The target is a bacterial ankyrin repeat domain-containing protein, modelled with this sequence: MPAQPRISRRKMLLASTTVTGTLLLIPTVERAAMSDDTKPKPPRPPALKPELVKEFVKAAHTDFERVKAMLTEEPALLNATWDWSGGDFESAIGGAGHMGRRDIALYLLEKGARMDIFVAAMLGELKIVKAMLDVFPNLLQSPGPHGIPLLAHAKAGGDTAKPVQDYLTSLLPKKEN

The starting design is a 63-residue minibinder: MEGLTPDERLLVILKAMLAALQAELAEKKRQGVDPDNNEFFVTASAIMMVQGLIRELKKKMAQ

Predicted structure:
């Protein structure tokens, strides 16, 4: 009798909750302990200025010194994301990704930035790319920032990303003769 | 492209893409498009990305 896969049960549950919109239920009941309810909670910090967000995302494409300076001054920029218009959303690390800037991408990751499959492909992280495509094969066709495809990100990574380039190429349809 | 290797064909394609992107950016400059404009930056960054791809390909071909 085949063993029951542990991952399949969790995966099925996650897919079900995503369809029903369970994400509306915020999971934060953990702070019931030891709170001093007589003091007002501090207000949320204001939104970062859009021009600052855009500047940081722009800098992350090519200007490592500017990225370091800006992030030191304003750590909240770490996951800055800009809409280049029409829903062309790009994070700072995503800009470093399609530009092939390993130095900037690794710096941002060291600081705890979120990453996606496109950045993983540029960095040559074959285990990450395989794991994600094994579970979510439609990601192979997902457009990256500016519509840049996954394979182009791997090519931007050069020699270090060659195993990812080869793997992704093996998944594409063969050219008909 | 007769007699070209696959890498040589790709290089021709990348150079053609670069020329087209550079023409697009030059047209935006002639029209007075603000360099801080979203489309200006996206075109400029695409130029830089393609230049990087050409450099990597030439390095591979020299080996």
């Amino acid at each position: 009798m085949p063993a029951q896969p542990r991952i399949s049960r969790r995966k099925m549950l996650l897919a079900s909750t995503t369809v029903t919109g369970t994400l509306l239920l915020i999971p934060t009941v953990e702070r019931a302990a030891m709170s001093d309810d007589t003091k007002p909670k501090p207000p949320r910090p204001p939104a970062l200025k859009p021009e600052l967000v855009k500047e940081f995302v722009k800098a992350a494409h090519t200007d490592f010194e500017r990225v370091k300076a800006m992030l030191t001054e304003e750590p909240a920029l770490l996951n800055a994301t800009w809409d280049w218009s029409g829903g062309d959303f790009e994070s700072a690390i995503g800009g470093a990704g399609h530009m092939g800037r390993r130095d900037i991408a690794l710096y941002l990751l060291e600081k705890g930035a979120r990453m996606d499959i496109f950045v993983a492909a540029m960095l040559g992280e074959l285990k990450i790319v395989k794991a994600m495509l094994d579970v979510f094969p439609n990601l192979l066709q997902s457009p990256g920032p500016h519509g840049i495809p996954l394979l182009a990100h791997a090519k931007a990574g050069g020699d270090t990303a060659k195993p990812v380039q080869d793997y992704l190429t093996s998944l594409l349809p063969k050219k008909e003769n | 492209m007769e007699g070209l290797t696959p890498d040589e064909r790709l290089l021709v394609i990348l150079k053609a893409m670069l020329a087209a992107l550079q023409a697009e950016l030059a047209e935006k400059k002639r029209q007075g498009v603000d360099p801080d404009n979203n489309e200006f930056f996206v075109t400029a960054s695409a130029i830089m990305m393609v230049q990087g791809l050409i450099r990597e390909l030439k390095k591979k071909m020299a080996q």

The site on the target has three neighboring parts. At one end, helical residues K54, K58 and H61 lie beside strand residues W82, W84 and S85. The middle includes T62, H98, M99, H146 and I148. At the other end, a helix bearing A152, K155 and A156 runs into a loop containing G158 and D159. The binder lays its second helix across all three parts.

Every structure and every change in binding described here is computed from a model of the interface, and none is measured. Each mutant is made from the working design, meaning the best design so far, and is compared with it.

The first mutant combines I13E and E56N, and in the computational screen it is predicted to strengthen binding greatly. Binder E56, in the second helix, holds a negative charge close to that of target D159. Asparagine removes this pairing, hydrogen bonds to the backbone of target K155 and A156, and rests against G158. Binder position 13, in the first helix, has no steady contact before or after the substitution. The contacts thus point to E56N, although the two effects are not separated. Both substitutions enter the working design.

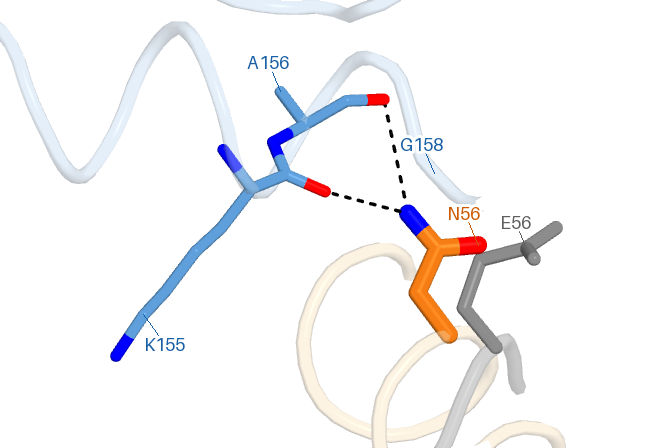
E56N with target K155, A156 and G158; in the close-ups, the old side chain is gray, the new one orange and the target's residues blue. In every panel, a dashed line is a polar contact in that particular model; the discussion ignores those that don't recur across predictions.

Versus the working design, the M49T mutant is probably the stronger binder. The methionine, in the second helix, lies against target H98, I148 and A152. Threonine gives up that packing and forms hydrogen bonds to both the side chain and the backbone of H98. A short, well-placed polar group seems to be worth more here than a long, flexible nonpolar one. M49T is carried forward.

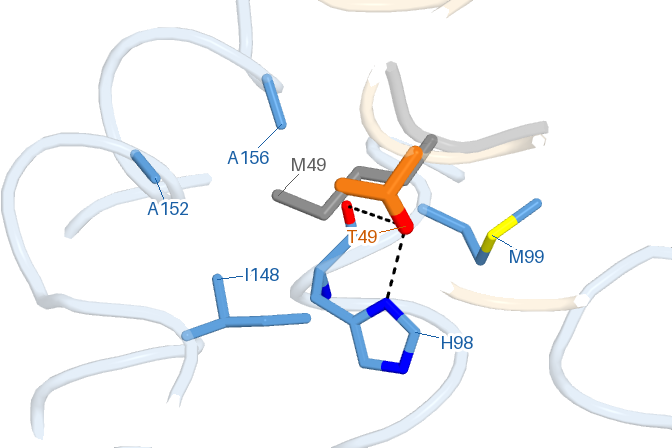
M49T with target H98, M99, I148, A152 and A156.

Introducing L53W sharply decreases the predicted affinity. The leucine, one helical turn beyond binder T49, sits against target K155 and A156. With tryptophan there, the binder cannot be placed reliably on the target, so there are no new contacts to examine. A reasonable inference is that the indole is too bulky for the space between the two helices. L53 stays.

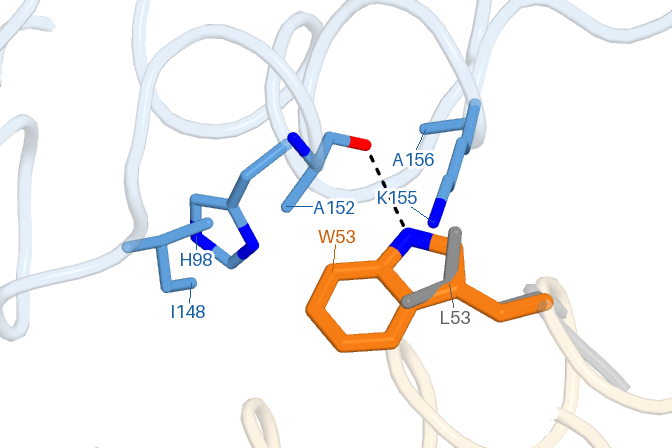
L53W with target H98, I148, A152, K155 and A156.

Once N38V is introduced, the design is expected to bind much more weakly. Binder N38, at the start of the second helix, hydrogen bonds to target K54, W82 and S85 and to the backbone of W84, while also leaning against W84. Valine is of similar size, but its side chain can neither donate nor accept a hydrogen bond. The mutant has no dependable bound arrangement, probably because this network is lost, and it is set aside.

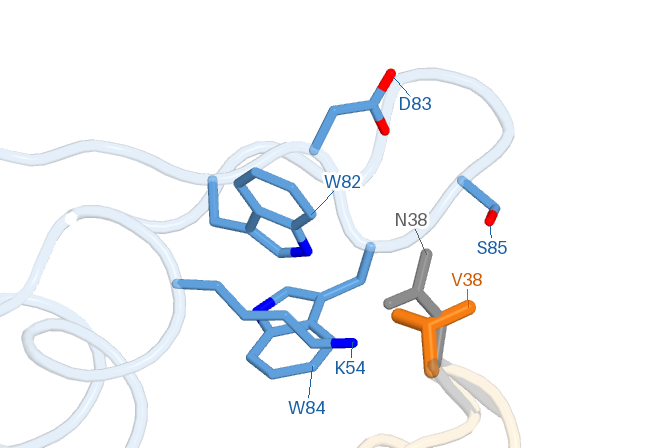
N38V laid onto the earlier design's pose, with target K54, W82, D83, W84 and S85.

For R9Q, the computed verdict is no appreciable difference. Binder R9, in the first helix, only grazes target N177, and glutamine makes no lasting contact at all. A side chain so peripheral apparently has little to lose, even when its charge is removed. The working design keeps R9.

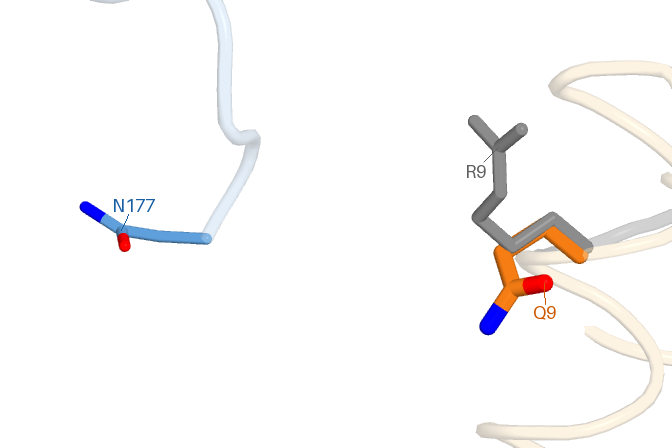
R9Q with target N177.

For binding to the target, N38Y together with F41K is predicted to be highly detrimental. Binder F41 lies about a turn from N38 and nestles among target K58, H61 and W84. Lysine would replace its ring with a positive charge near target K58, while tyrosine removes the amide at position 38. The model finds no convincing complex, and this mutant alone cannot apportion the loss. Neither substitution is kept.

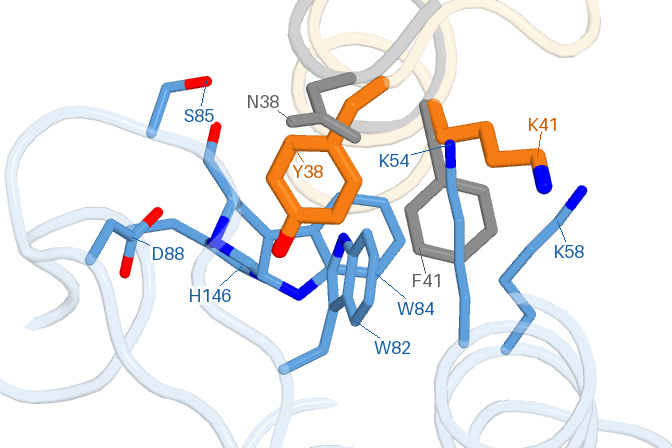
N38Y and F41K laid onto the earlier design's pose, with target K54, K58, W82, W84, S85, D88 and H146.

In the screen, F41Y is predicted to weaken binding greatly. The local contacts do not explain this: tyrosine still meets target K58, H61 and W84, and it adds hydrogen bonds to H61 and the backbone of K58. Far along the helix, however, binder K59 loses a salt bridge with target D159. Accommodating the hydroxyl may shift the whole helix, which would show why new hydrogen bonds must be weighed against changes elsewhere. F41 is retained.

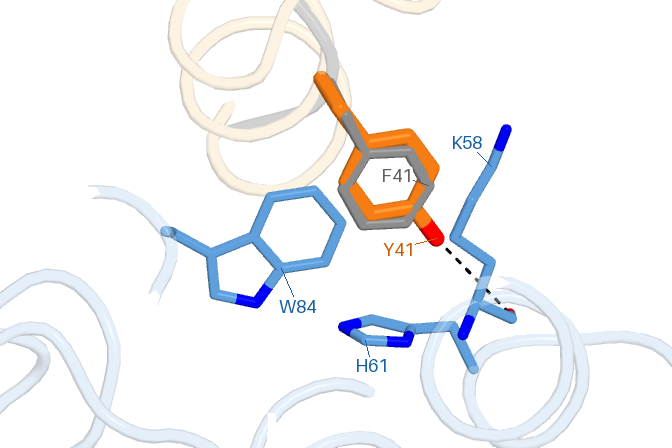
F41Y with target K58, H61 and W84.

Compared with the working design, the single mutant N38Y is probably a far weaker binder. It yields no trustworthy complex even with binder F41 intact. Tyrosine can form hydrogen bonds, but its hydroxyl sits at the end of a long, rigid ring and is unlikely to reproduce the compact amide's bonds to target K54, W82, W84 and S85. The substitution is dropped.

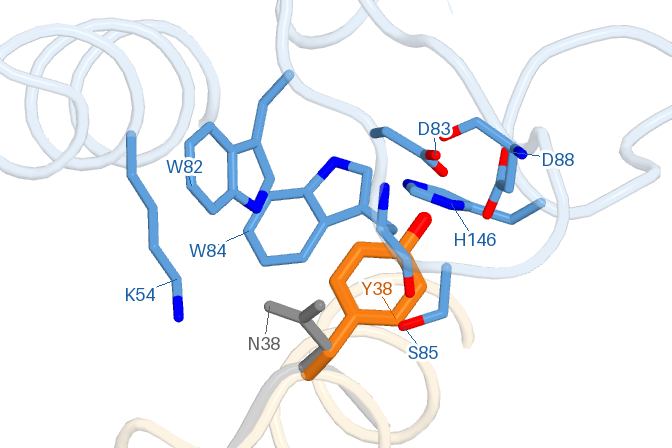
N38Y laid onto the earlier design's pose, with target K54, W82, D83, W84, S85, D88 and H146.

Introducing F41N greatly lowers the modelled affinity. The phenyl ring's contacts with target K58, H61 and W84 have no identifiable replacement, since the mutant's placement is uncertain. A small polar amide is presumably a poor partner for a surface made of two aromatic rings and the hydrocarbon stem of a lysine. The working design is unchanged.

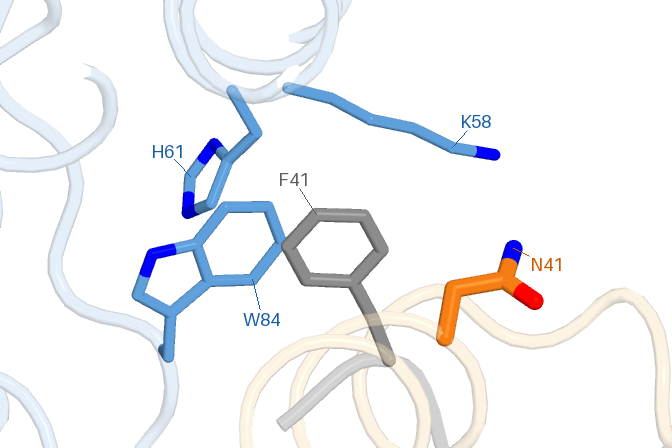
F41N with target K58, H61 and W84.

Once F41V and N56H are both introduced, predicted binding becomes much weaker. The binder is modelled in a different position, with its V41 against target L109 and E110 and its H56 against target F136. The original ring packing at 41 and the hydrogen bonds at 56 are gone. Disturbing both ends of the helix may be enough to dislodge it, so the new contacts are best read as signs of displacement. The pair is discarded.

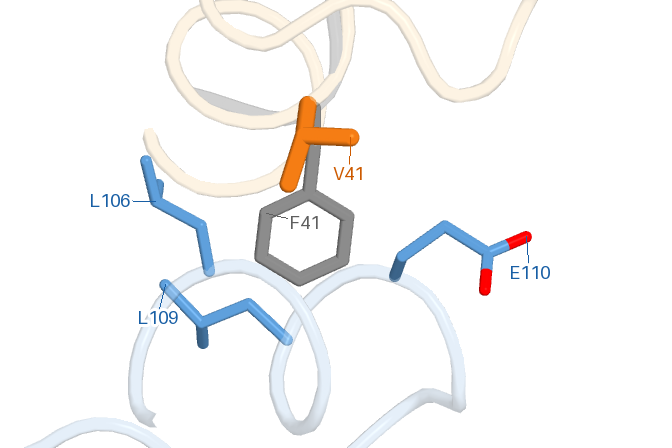
F41V, with the old binder laid onto the new pose, beside target L106, L109 and E110.

For L10E, the computed verdict is better binding. Binder L10, in the first helix, scarcely reaches target K155. Glutamate both lies along that lysine and forms a salt bridge with it. The gain probably comes from pairing with a charge that binder L53 and N56, which already contact the same lysine, leave unused. L10E joins the working design.

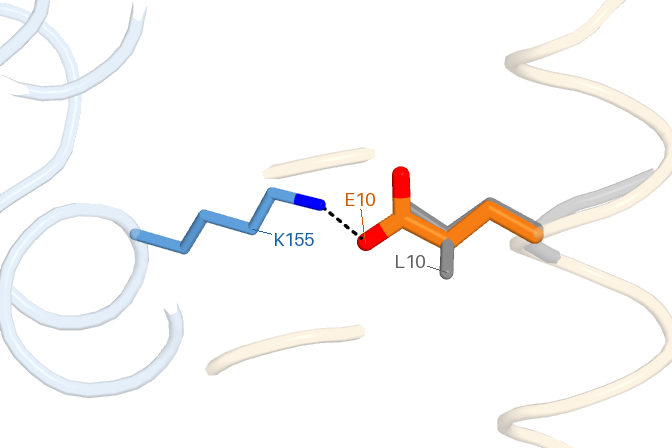
L10E with target K155.

In this new background, N38Y is predicted to be highly detrimental to binding. Again the asparagine's hydrogen bonds to target K54 and the strand residues are forfeited, and no reliable complex emerges. The salt bridge added at the other end of the site apparently cannot compensate, and N38 stays.

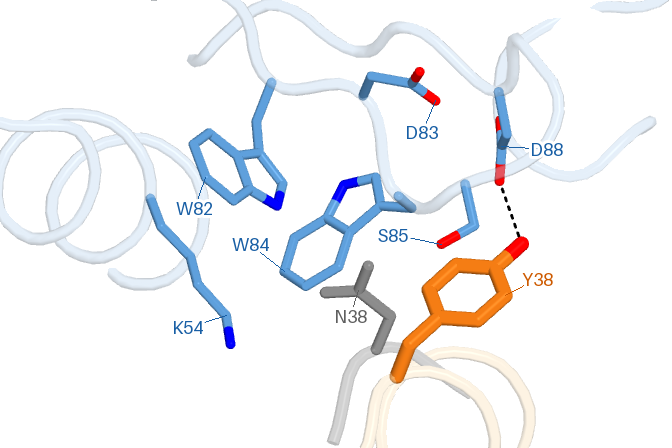
N38Y with target K54, W82, D83, W84, S85 and D88.

In the screen, D36E with M48Y is predicted to weaken binding. Binder D36, in the loop before the second helix, forms a salt bridge with target K58 and uses its own backbone to hydrogen bond to target K54. Glutamate preserves both interactions. Likewise, tyrosine at 48, midway along that helix, touches target T62 and M99 just as methionine does. The contacts therefore leave the loss unexplained, though either larger side chain may fit less comfortably. Neither is adopted.

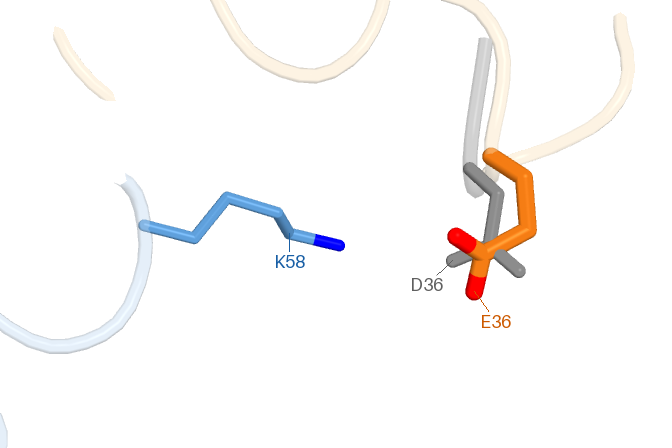
D36E with target K58.

Versus the working design, the mutant with F41V alone is probably the weaker binder. It remains at the original site, where valine contacts target K58 and W84 but no longer reaches H61. Nonpolar character seems to do part of the job at this position, while the full span of the ring is needed for the rest. Phenylalanine is kept.

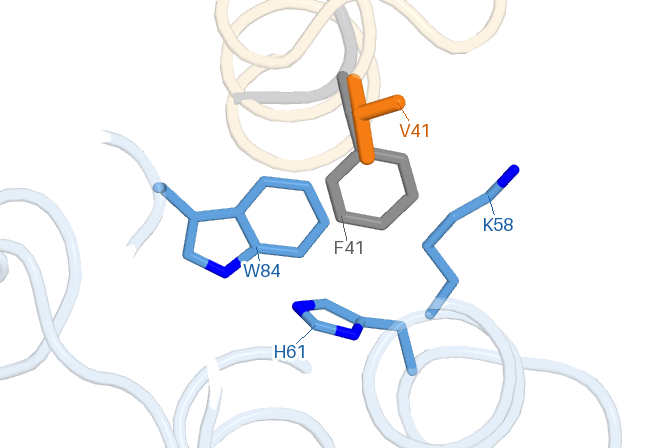
F41V with target K58, H61 and W84.

Introducing F41V together with S45T decreases the computed affinity by a large margin. Valine again reaches only target K58 and W84. Binder S45, a turn farther along, lightly brushes target H61, H98, M99 and H146, whereas threonine presses against H61. At the binder's C terminus, Q63 also loses a hydrogen bond to target D159. Since the pair fares worse than F41V alone, the extra methyl group appears costly in this background, perhaps because it props the helix away from the surface. Both substitutions are left out.

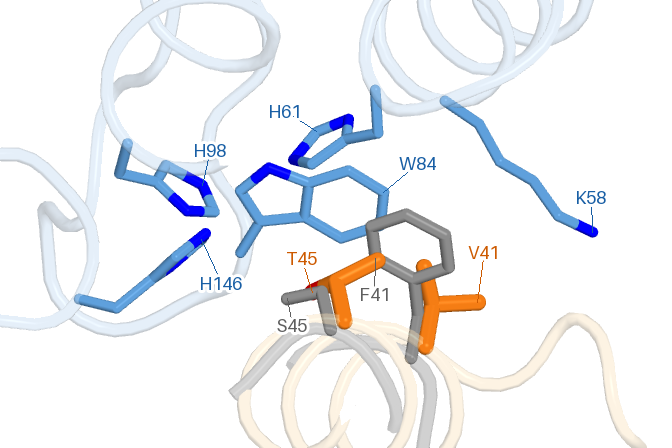
F41V and S45T with target K58, H61, W84, H98 and H146.

Once N37S and F41G are introduced, the design is expected to become a much weaker binder. Binder N37, in the loop, has only a glancing contact with target K54, while glycine at 41 deletes the ring altogether and tends to destabilize a helix. The bound position can no longer be predicted with confidence. The other mutants at 41 make F41G the likelier cause, but N37S is not tested alone. The pair is not carried forward.

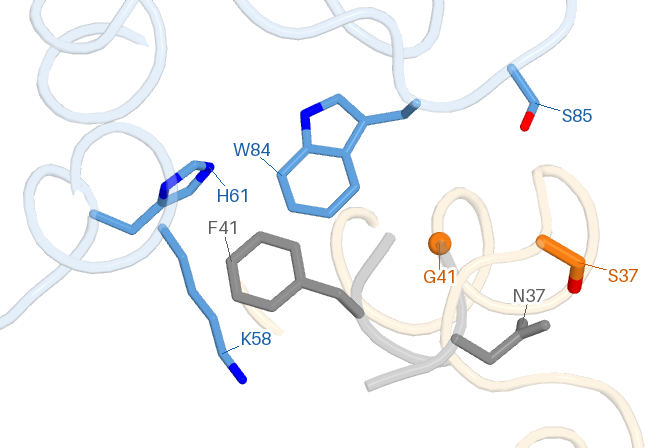
N37S and F41G with target K58, H61, W84 and S85.

For E13F with L53I, the computed verdict is about the same binding. In the current working design, binder E13 forms a salt bridge with target K175, whereas phenylalanine finds no steady partner. Isoleucine at 53 keeps leucine's contacts with target K155 and A156 and adds A152, and binder T49 gains packing against target H98. The loss and the gains may cancel, or each may simply be small. E13 and L53 remain.

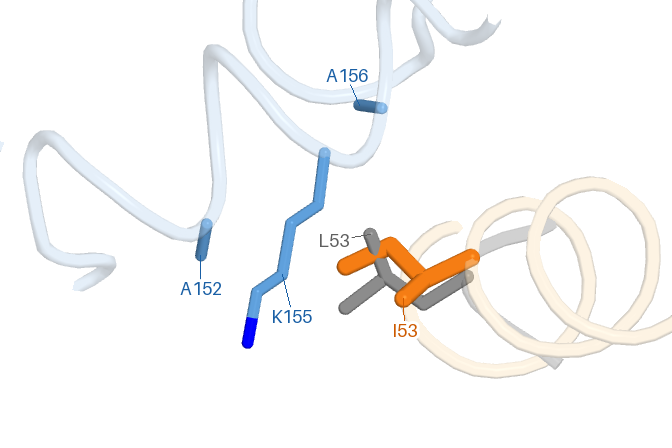
L53I with target A152, K155 and A156.

For binding to the target, D36L is predicted to be detrimental. The hydrogen bond to target K54 survives because it uses the binder's backbone, but leucine cannot maintain the salt bridge with target K58. Binder N56 also loses its contact with target G158. The missing charge pair is the simplest explanation, and D36 is retained.

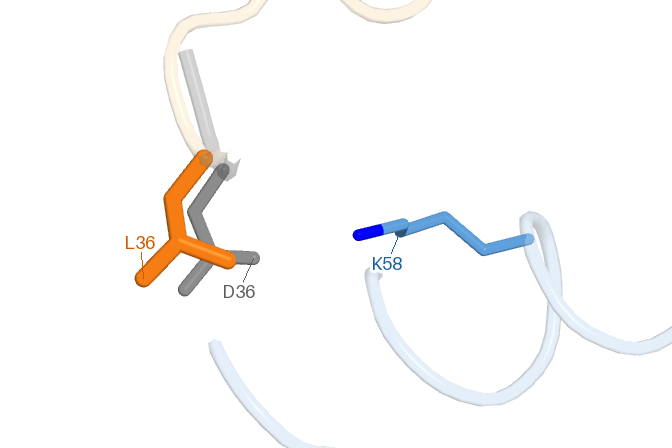
D36L with target K58.

The best design overall carries L10E, I13E, M49T and E56N. It is predicted to bind far better than the start, and its interface is modelled with confidence. Its sequence is: MEGLTPDERELVELKAMLAALQAELAEKKRQGVDPDNNEFFVTASAIMTVQGLIRNLKKKMAQ

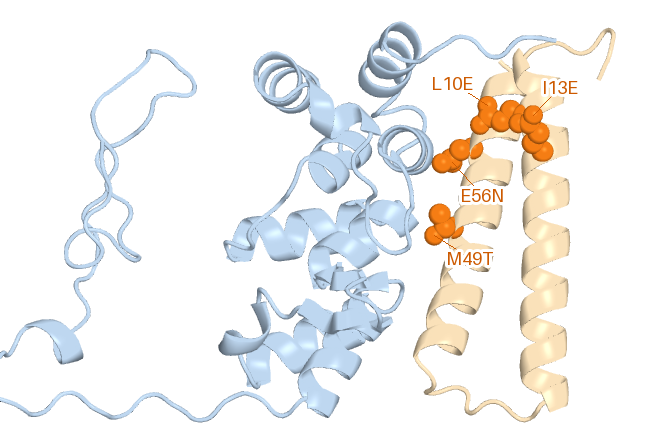
The whole final complex, with the target pale blue, the binder pale orange and the side chains that differ from the start as orange spheres.

The predictions favor a binder whose second helix is held at both ends of the site. Near target W84, they favor asparagine at binder position 38 for its hydrogen bond network, phenylalanine at 41 to span target K58, H61 and W84, and aspartate at 36 to pair with target K58. In the middle, threonine at 49 is preferred to methionine as a partner for target H98. Binder V42 and M48 supply nonpolar packing nearby, although neither is varied alone.

At the other end, the predictions favor a medium-sized aliphatic residue at binder position 53 and, judging from a double mutant, a neutral amide at 56 that bonds to the target's backbone. Complementary charges surround this region: binder E10 pairs with target K155, binder E13 with target K175, and binder K59 with target D159. Only the first of these has a predicted benefit shown in isolation.

The changes to avoid, on the same computed evidence, are replacing binder N38 or F41, even with tyrosine in place of phenylalanine, putting a bulky ring at 53, and removing the charge at 36. With less certainty, the predictions also argue against enlarging binder S45 or placing an acidic side chain beside target D159.